# Covering a Helical Face of an Antitoxin Domain

The surface that the binder covers is mostly helical: a stripe of methionine, isoleucine and valine side chains, edged by charged and polar residues and flanked by proline-bearing loops. It belongs to an antitoxin Xre/MbcA/ParS toxin-binding domain-containing protein from Alphaproteobacteria. The binder is a 94-residue helical miniprotein. Every structure and every effect on binding described here is computed, not measured.

Target sequence: MMAEQRQERDEAAEPEIPAAEMQRIVRDMMDRQYRQVLDEPVPALGDKTPRQAVRTKAGRAQVVEWLKYLENGTAKSGNEQMAGYSFAWMWEELGAAGLRQ

Starting binder sequence: DNEDVKELKIEIKKAKKAVVKAIKKYKKELKKGKKVNKKEIKKLVKELDEIIDPVKKEFLKKIKEAGGSQKDELQEMLDEFKKFVIDFLVKELQ

Predicted starting complex, target first:
Amino acid sequence: MMAEQRQERDEAAEPEIPAAEMQRIVRDMMDRQYRQVLDEPVPALGDKTPRQAVRTKAGRAQVVEWLKYLENGTAKSGNEQMAGYSFAWMWEELGAAGLRQ
Amino acid sequence: DNEDVKELKIEIKKAKKAVVKAIKKYKKELKKGKKVNKKEIKKLVKELDEIIDPVKKEFLKKIKEAGGSQKDELQEMLDEFKKFVIDFLVKELQ
């Protein structure tokens, strides 16, 4: 058991960054990128930023659909770290958490 | 139009090369015994953001100017570039 475990590590080049730390890195990068997106024009929101769009009733409905689209696209990722990413903070930041259901 | 798409493809190609270089440099330092710590990870992430941000700014400008279906095409190109950065990082360092 121990010898087989050790031999497998030697043959399969050791991971450069542990999986838990990689998860933290990917989460930090996605958080930073999506935080920027909150202030960037989005074609699906009529070229408004998410922060602008959420100010009206109609725009808020569009933002809800857009957030669901992001969650759907990320959940389908073959990259496990991306597929597990939580958008909960974005719903909260935009004041839409009550509509997430 | 078509020239904007060609120019943005060139910018993506350059940015991808810079991303690859930054990540492989970090990988080489790990092989030399560099310890994974919060400070060094933040430096790598900052370097990657510095490569991504100018590309994103140019894409957003062209997306604003573009018509209908070209907006979607350019947005997809930008999204794929951002995904490439994370995918390559995970592939090379995990």

In the starting model, binder residues Ile86, Leu89 and Val90 lie on the target's Met22, Val26, Met30 and Met82. Binder Asp49 pairs with target Arg32, Lys56 with Glu40, and Lys71 with Asp47. Near the binder's C-terminus, Leu93 packs on target Ile17 and bonds to it backbone to backbone. Each variant below is compared with the current lead, at first this starting design.

## Leu60 to valine, Leu93 to histidine

This variant puts valine in place of Leu60, which packs on target Glu40, and histidine in place of Leu93, which rests on Ile17. It is through these two mutations that the binder is modified, and its predicted affinity for the target falls. The lead stays. Val60 keeps its contact; His93 touches Ile17 and Met22 but loses the backbone hydrogen bond. A more polar ring probably suits this greasy spot less well.

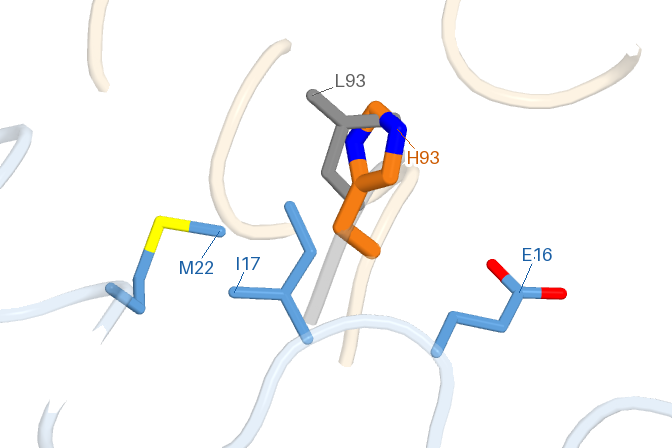
Histidine in place of Leu93, near target Glu16, Ile17 and Met22. Only one of the repeated predictions is pictured each time, with dashes for its possible hydrogen bonds; the text follows the consensus of the predictions, so the two can differ.

## Leu30 to isoleucine, Leu48 to tryptophan, Gln94 to phenylalanine

Leu30 grazes target Ile17, Leu48 packs on Met29, and Gln94 packs on Met22 and hydrogen-bonds to Gln81. Isoleucine, tryptophan and phenylalanine replace them. Together they leave what is predicted to be a much weaker binder, and the lead is kept. Trp48 moves to Ile25, while Phe94 gains contacts but cannot replace the lost side-chain hydrogen bond. Val90 also leaves Met22. The bulkier rings may disturb neighboring packing.

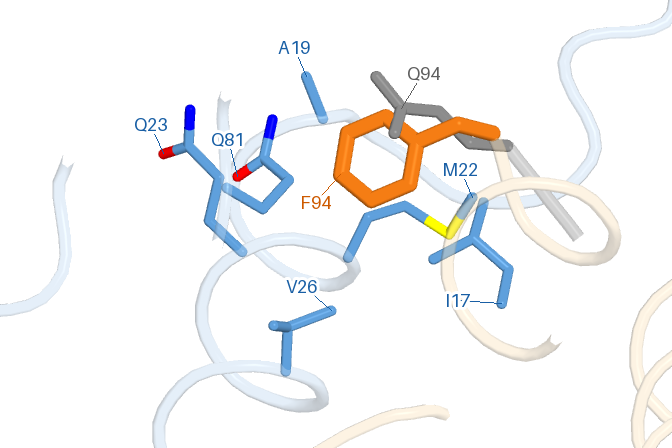
Phenylalanine in place of Gln94, with target Ile17, Ala19, Met22, Gln23, Val26 and Gln81.

## Lys27 to arginine, Leu48 to glutamate, Leu93 to lysine

Arginine replaces Lys27, which has no steady target contact; glutamate replaces Leu48, on Met29; lysine replaces Leu93, on Ile17. Predicted change in binding for this trio: a large decrease. The lead stands. Glu48 still reaches Met29, but Lys93 loses the target altogether. Charge placed against hydrophobic residues at two positions is a likely cause, though the trio cannot be divided.

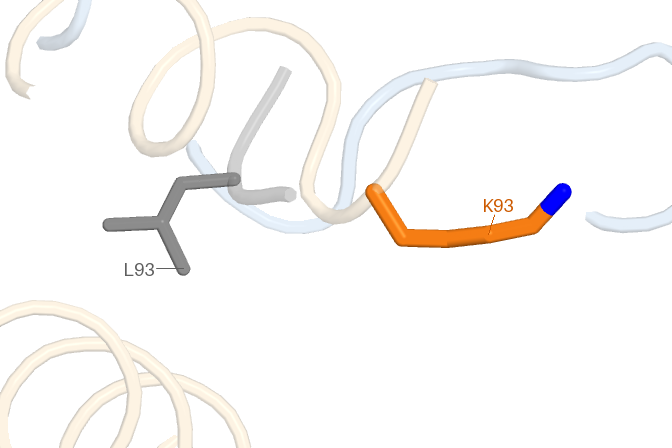
Lysine in place of Leu93, with the old binder laid onto the new pose; no target residue is close enough to be drawn.

## Leu30 to glutamate, Val36 to serine, Lys56 to histidine

Here glutamate replaces Leu30, which grazes Ile17; serine replaces Val36, which packs on Ile17; and histidine replaces Lys56, which pairs with Glu40 and hydrogen-bonds to Gln36. Modeling suggests that, upon these mutations, the binder retains its affinity for the target, so the lead does not change. His56 keeps a hydrogen bond to Glu40 without the salt bridge, and Glu30 sits near the like-charged Glu16. Binder Ile41 gains Ile17, which may offset some of the losses.

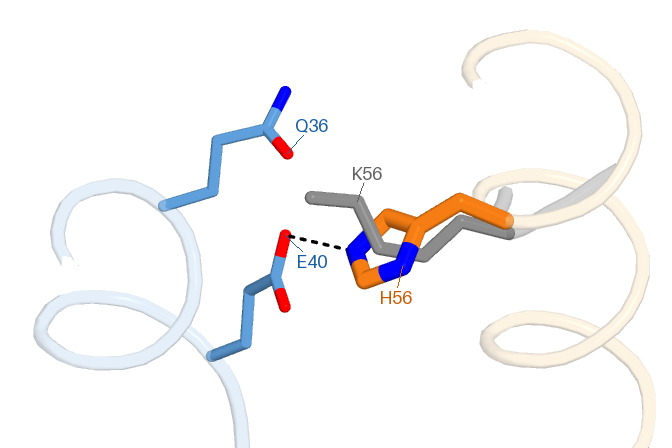
Histidine in place of Lys56, beside target Gln36 and Glu40.

## Asp49 to glutamate, Glu76 to lysine

Glutamate replaces Asp49, which packs on and pairs with target Arg32. Lysine replaces Glu76, which has no steady target contact. It is through this pair that the binder is modified, and its predicted affinity for the target rises. The variant becomes the current lead. Glu49 keeps the salt bridge, Lys76 still touches nothing steadily, and Ile41 gains Ile17. These contacts explain the gain only in part, and the credit cannot be split.

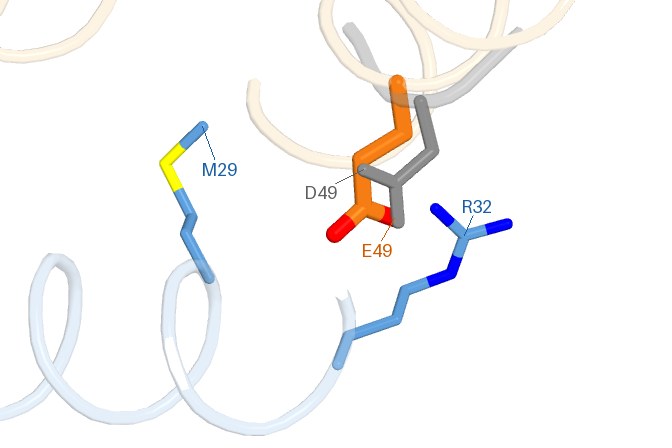
Glutamate in place of Asp49, with target Met29 and Arg32.

## Tyr26 to threonine, Asp87 to arginine, Leu93 to glutamate

Tyr26 grazes Ile17, Asp87 hydrogen-bonds to Asn79, and Leu93 packs on Ile17. Threonine, arginine and glutamate take their places. The three leave a much weaker binder by prediction, and the lead is unchanged. Arg87 only brushes Asn79; Glu93 shifts to Met22 and gives up the backbone bond. A charged group among hydrophobic side chains is a plausible part of the cost.

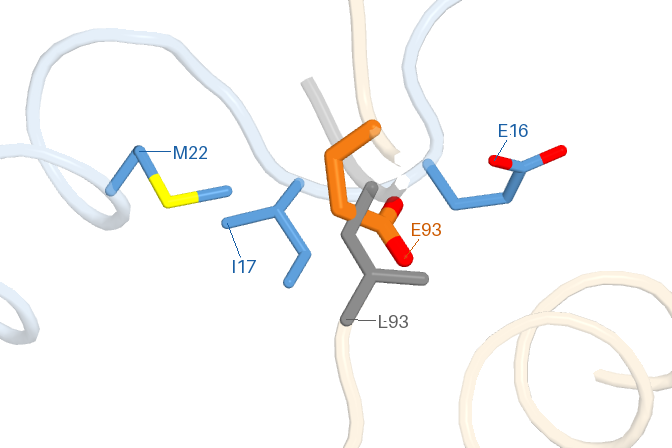
Glutamate in place of Leu93, near target Glu16, Ile17 and Met22.

## Ile86 to leucine, Leu89 to asparagine, Val90 to threonine

All three positions face the methionine-rich stripe: Ile86 on Val26, Met30 and Met82, Leu89 on Met22, and Val90 on Met22, Asn79 and Gln81. Leucine, asparagine and threonine replace them. Predicted change in binding: a large decrease, with the lead retained. Leu86 loses Val26, Asn89 only brushes Met29, and Thr90 loses Met22. Two of the new side chains are polar, which probably weakens the hydrophobic packing.

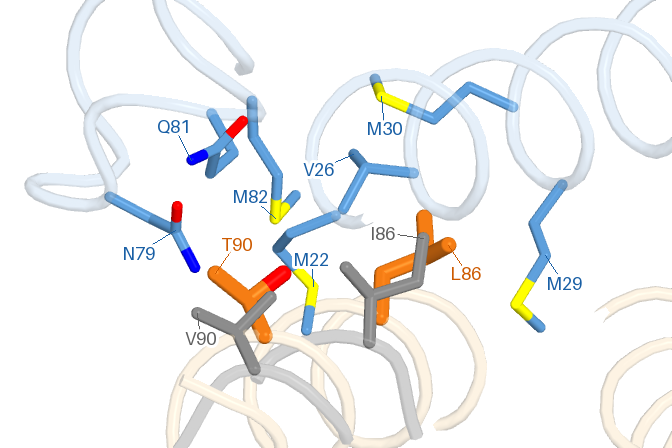
Leucine in place of Ile86 and threonine in place of Val90, with target Met22, Val26, Met29, Met30, Asn79, Gln81 and Met82.

## Leu48 to phenylalanine, Asp87 to serine, Leu93 to proline

Phenylalanine replaces Leu48, which has no steady contact in this lead; serine replaces Asp87, bonded to Asn79; proline replaces Leu93, on Ile17. Modeling suggests that, upon these mutations, the binder loses much of its affinity for the target, and the lead stays. Phe48 gains Met29, but Ser87 loses its hydrogen bond, Pro93 touches nothing steadily, and the whole pose shifts. Proline has no backbone N–H to offer and fits poorly within a helix, a likely contributor.

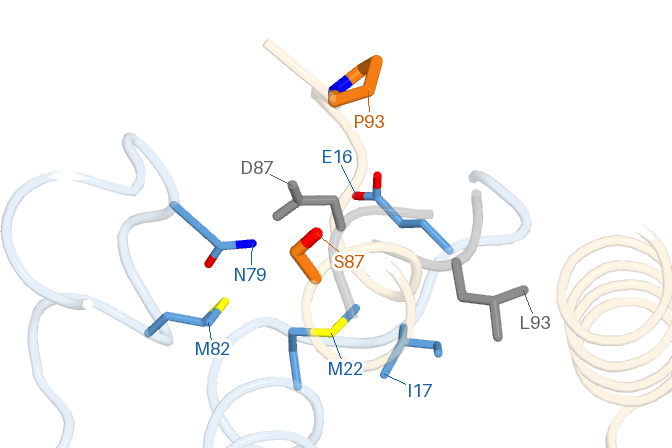
Serine in place of Asp87 and proline in place of Leu93, with target Glu16, Ile17, Met22, Asn79 and Met82.

## Ile86 to valine, Val90 to isoleucine

This variant trades sizes: valine for Ile86, on Val26, Met30 and Met82, and isoleucine for Val90, on Met22, Asn79 and Gln81. It is through this exchange that the binder is modified, and its predicted affinity falls. The lead holds. Val86 loses Met30; Ile90 gains Val26 but loses Gln81. The shorter side chain at 86 perhaps fills its site less well.

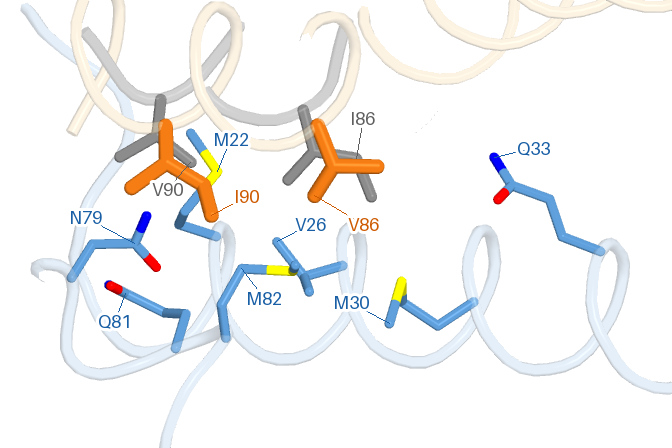
Isoleucine in place of Val90 and valine in place of Ile86, with target Met22, Val26, Met30, Gln33, Asn79, Gln81 and Met82.

## Ile52 to valine, Leu89 to glutamine, Leu93 to valine

Valine replaces Ile52, which grazes Gln33; glutamine replaces Leu89, on Met22; valine replaces Leu93, on Ile17. The trio leaves a much weaker binder, as modelled, and the lead remains. The model gives no reliable placement, so new contacts cannot be read. Lost hydrophobic surface at 89 and 93 is one possible reason.

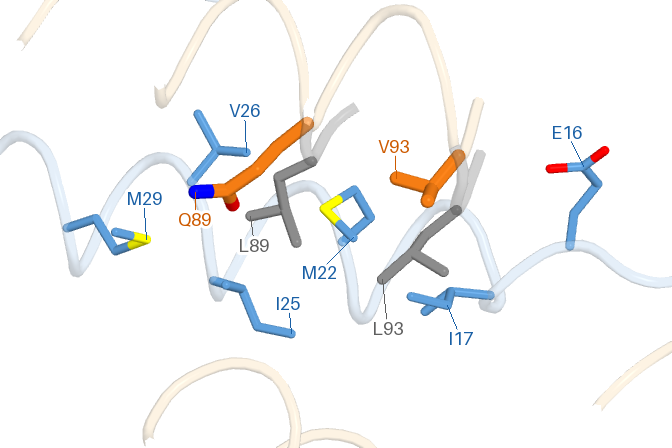
Glutamine in place of Leu89 and valine in place of Leu93, near target Glu16, Ile17, Met22, Ile25, Val26 and Met29.

## Gln75 to glutamate, Ile86 to valine

Glutamate replaces Gln75, which grazes Pro43, and valine replaces Ile86, on Val26, Met30 and Met82. Predicted change in binding: a large decrease; the lead is kept. Glu75 packs on Pro43, yet Val86 again loses Met30, and neighboring Lys71 loses its packing on Asp47. The added negative charge may be unwelcome near that aspartate.

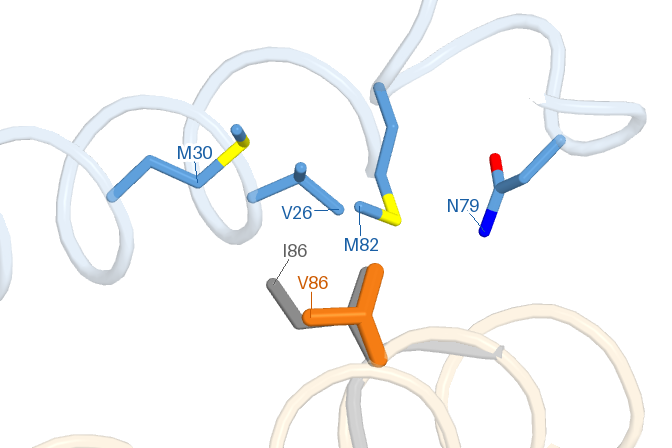
Valine in place of Ile86, with target Val26, Met30, Asn79 and Met82.

## Ile52 to valine, Val90 to isoleucine

Valine replaces Ile52, which grazes Gln33, and isoleucine replaces Val90, on Met22, Asn79 and Gln81. Modeling suggests that, upon these mutations, the binder retains its affinity for the target, and the lead does not change. Val52 loses its slight contact, while Ile90 keeps all three partners and adds Val26. The extra hydrophobic contact probably balances what is lost.

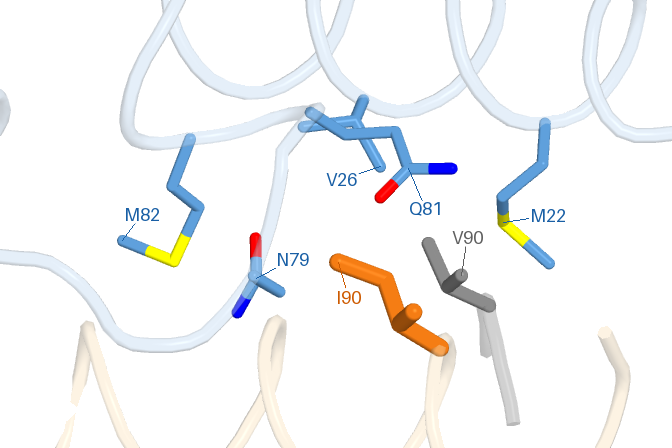
Isoleucine in place of Val90, with target Met22, Val26, Asn79, Gln81 and Met82.

## Lys31 to glutamate, Ile63 to leucine, Leu93 to phenylalanine

Lys31 grazes Glu14, Ile63 packs on Pro43, and Leu93 packs on Ile17. Glutamate, leucine and phenylalanine replace them. It is through these three mutations that the binder is modified, and its predicted affinity holds steady, leaving the lead in place. Glu31 sits near like-charged Glu14, Leu63 adds Pro41, and Phe93 keeps both the packing and the backbone bond. A large hydrophobic ring evidently remains compatible with Ile17 in the model.

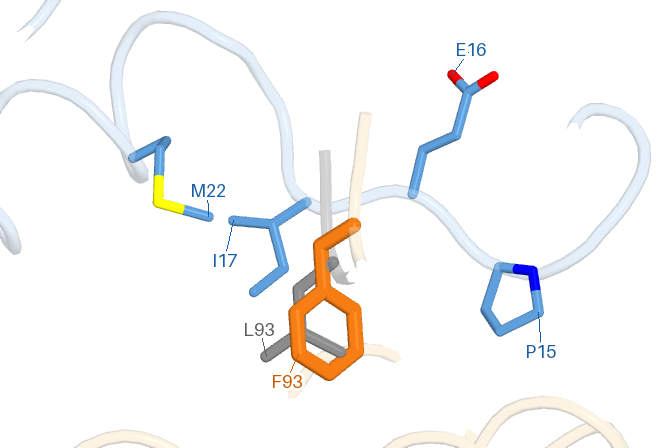
Phenylalanine in place of Leu93, with target Pro15, Glu16, Ile17 and Met22.

## Gln75 to glutamate, Val90 to isoleucine

Glutamate replaces Gln75, which grazes Pro43, and isoleucine replaces Val90, on Met22, Asn79 and Gln81. The pair leaves a much weaker binder, according to the prediction, and the lead stays. Glu75 packs on Pro43 and Ile90 adds Val26, so the contacts alone do not explain the drop. Because Ile90 is tolerated alongside Val52, suspicion falls on the negative charge at 75.

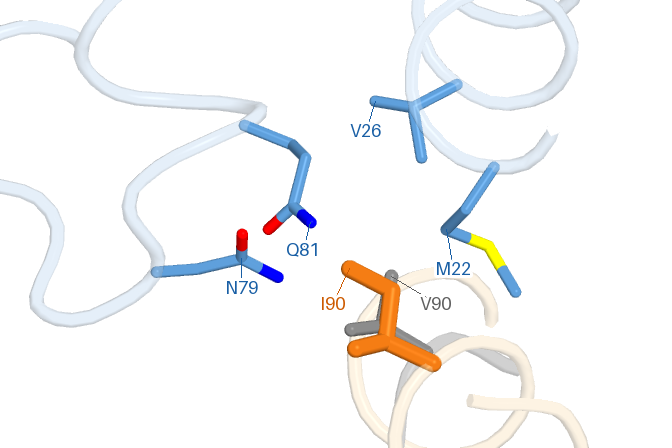
Isoleucine in place of Val90, with target Met22, Val26, Asn79 and Gln81.

## Asp53 to glutamine, Lys82 to phenylalanine, Lys83 to leucine

Glutamine replaces Asp53, which has no steady contact; phenylalanine replaces Lys82, which grazes Gln33 and Val37; leucine replaces Lys83, on Met82. Predicted change in binding: an increase. This variant becomes the current lead. Phe82 packs on Met30, Gln33 and Tyr34, and Leu83 on Gly73 and Met82. Exchanging two charged side chains for hydrophobic ones probably suits this surface, though the three mutations are not separated.

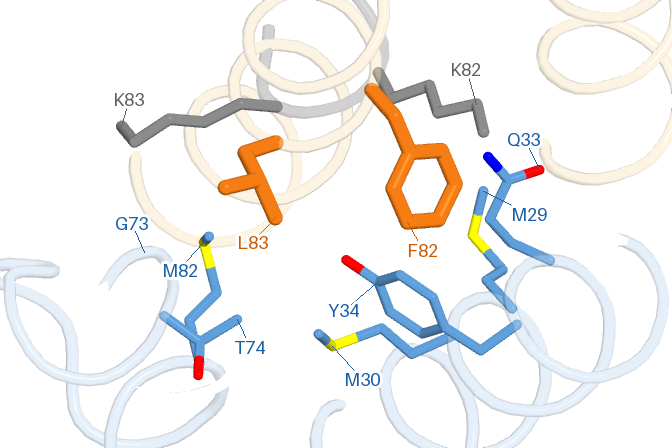
Leucine in place of Lys83 and phenylalanine in place of Lys82, with target Met29, Met30, Gln33, Tyr34, Gly73, Thr74 and Met82.

## Lys31 to arginine, Asp72 to asparagine, Phe82 to methionine

Arginine replaces Lys31, now paired with Glu14; asparagine replaces Asp72, which grazes Pro43 and Ala44; methionine replaces Phe82, on Met30, Gln33 and Tyr34. Modeling suggests that, upon these mutations, the binder loses affinity for the target, so the lead stays. Arg31 pairs with Glu16 instead, Asn72 is little changed, and Met82 keeps only Gln33. Loss of the aromatic ring's contacts is a likely factor.

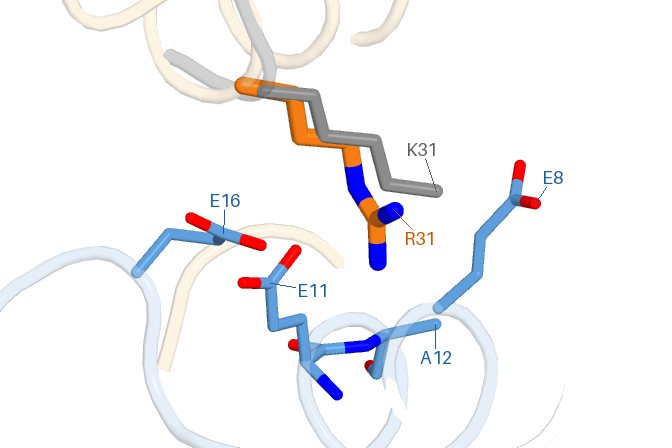
Arginine in place of Lys31, with the old binder laid onto the new pose, near target Glu8, Glu11, Ala12 and Glu16.

## Lys38 to alanine, Leu48 to phenylalanine

Alanine replaces Lys38, which grazes Glu21, and phenylalanine replaces Leu48, on Met29. It is through this pair that the binder is modified, and its predicted affinity holds steady; the lead is unchanged. Ala38 loses contact and Phe48 only brushes Met29. Leu93 loses its backbone bond but gains Met22, while Leu89 gains Met29. These new hydrophobic contacts may compensate.

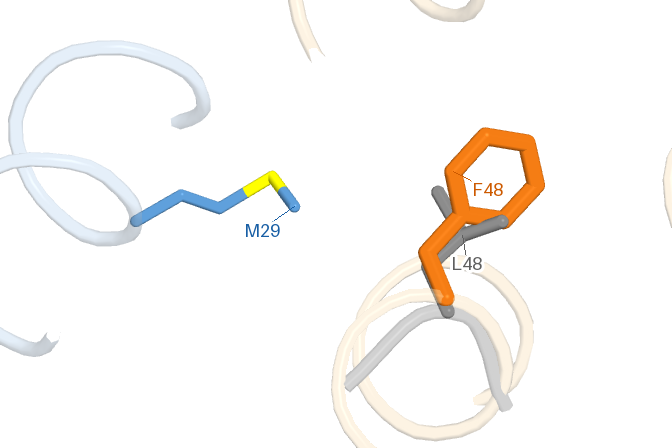
Phenylalanine in place of Leu48, beside target Met29.

## Glu49 to aspartate, Leu83 to asparagine, Asp87 to leucine

Aspartate replaces Glu49, paired with Arg32; asparagine replaces Leu83, on Gly73 and Met82; leucine replaces Asp87, which bonds to Asn79 and packs on Met82. The trio leaves a weaker binder in the model, and the lead remains. Asp49 only brushes Arg32, Asn83 loses Gly73, and Leu87 packs on Asn79 without the hydrogen bond. Lost polar pairing is a reasonable suspect.

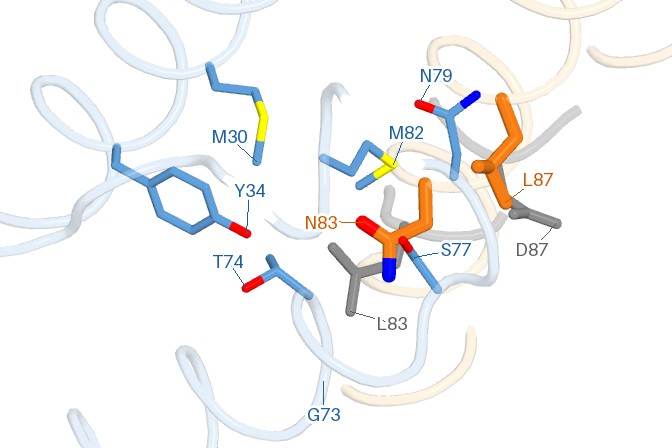
Leucine in place of Asp87 and asparagine in place of Leu83, with target Met30, Tyr34, Gly73, Thr74, Ser77, Asn79 and Met82.

## The best design

The best design overall carries Glu49, Gln53, Lys76, Phe82 and Leu83, and is predicted to bind far better than the starting one.

Final binder sequence: DNEDVKELKIEIKKAKKAVVKAIKKYKKELKKGKKVNKKEIKKLVKELEEIIQPVKKEFLKKIKEAGGSQKDELQKMLDEFFLFVIDFLVKELQ

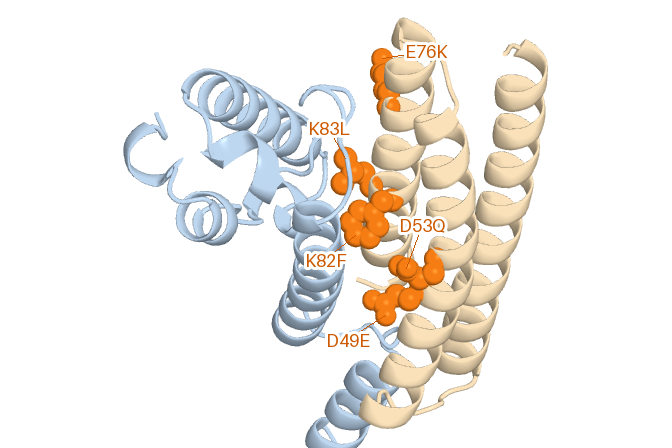
The whole final complex, target pale blue and binder pale orange, with the side chains that differ from the start as orange spheres.

## What this target wants from a binder

The predictions favor a hydrophobic core bordered by well-placed charges. Binder positions 86, 89 and 90 face the target's Met22, Val26, Met30 and Met82. Isoleucine serves well at 86; the leucine and valine variants there all fare worse, always with other mutations. Position 89 favors leucine over asparagine or glutamine, and position 90 takes valine or, in one pairing, isoleucine. Phenylalanine at 82 and leucine at 83 extend this core.

At 93, against Ile17, a large hydrophobic side chain is favored: leucine, or phenylalanine in the one combination tried. Histidine, lysine, glutamate, proline and valine all appear in weaker predicted variants, though never alone.

At the edges, the modelled interface favors glutamate at 49 for Arg32, lysine at 71 for Asp47, and aspartate at 87 for Asn79. Lysine at 56 suits Glu40, although histidine is tolerated in one combination. Glutamate at 75 is best avoided: both variants carrying it fall sharply. Since nearly every variant combines mutations, these are leanings to test, not settled rules.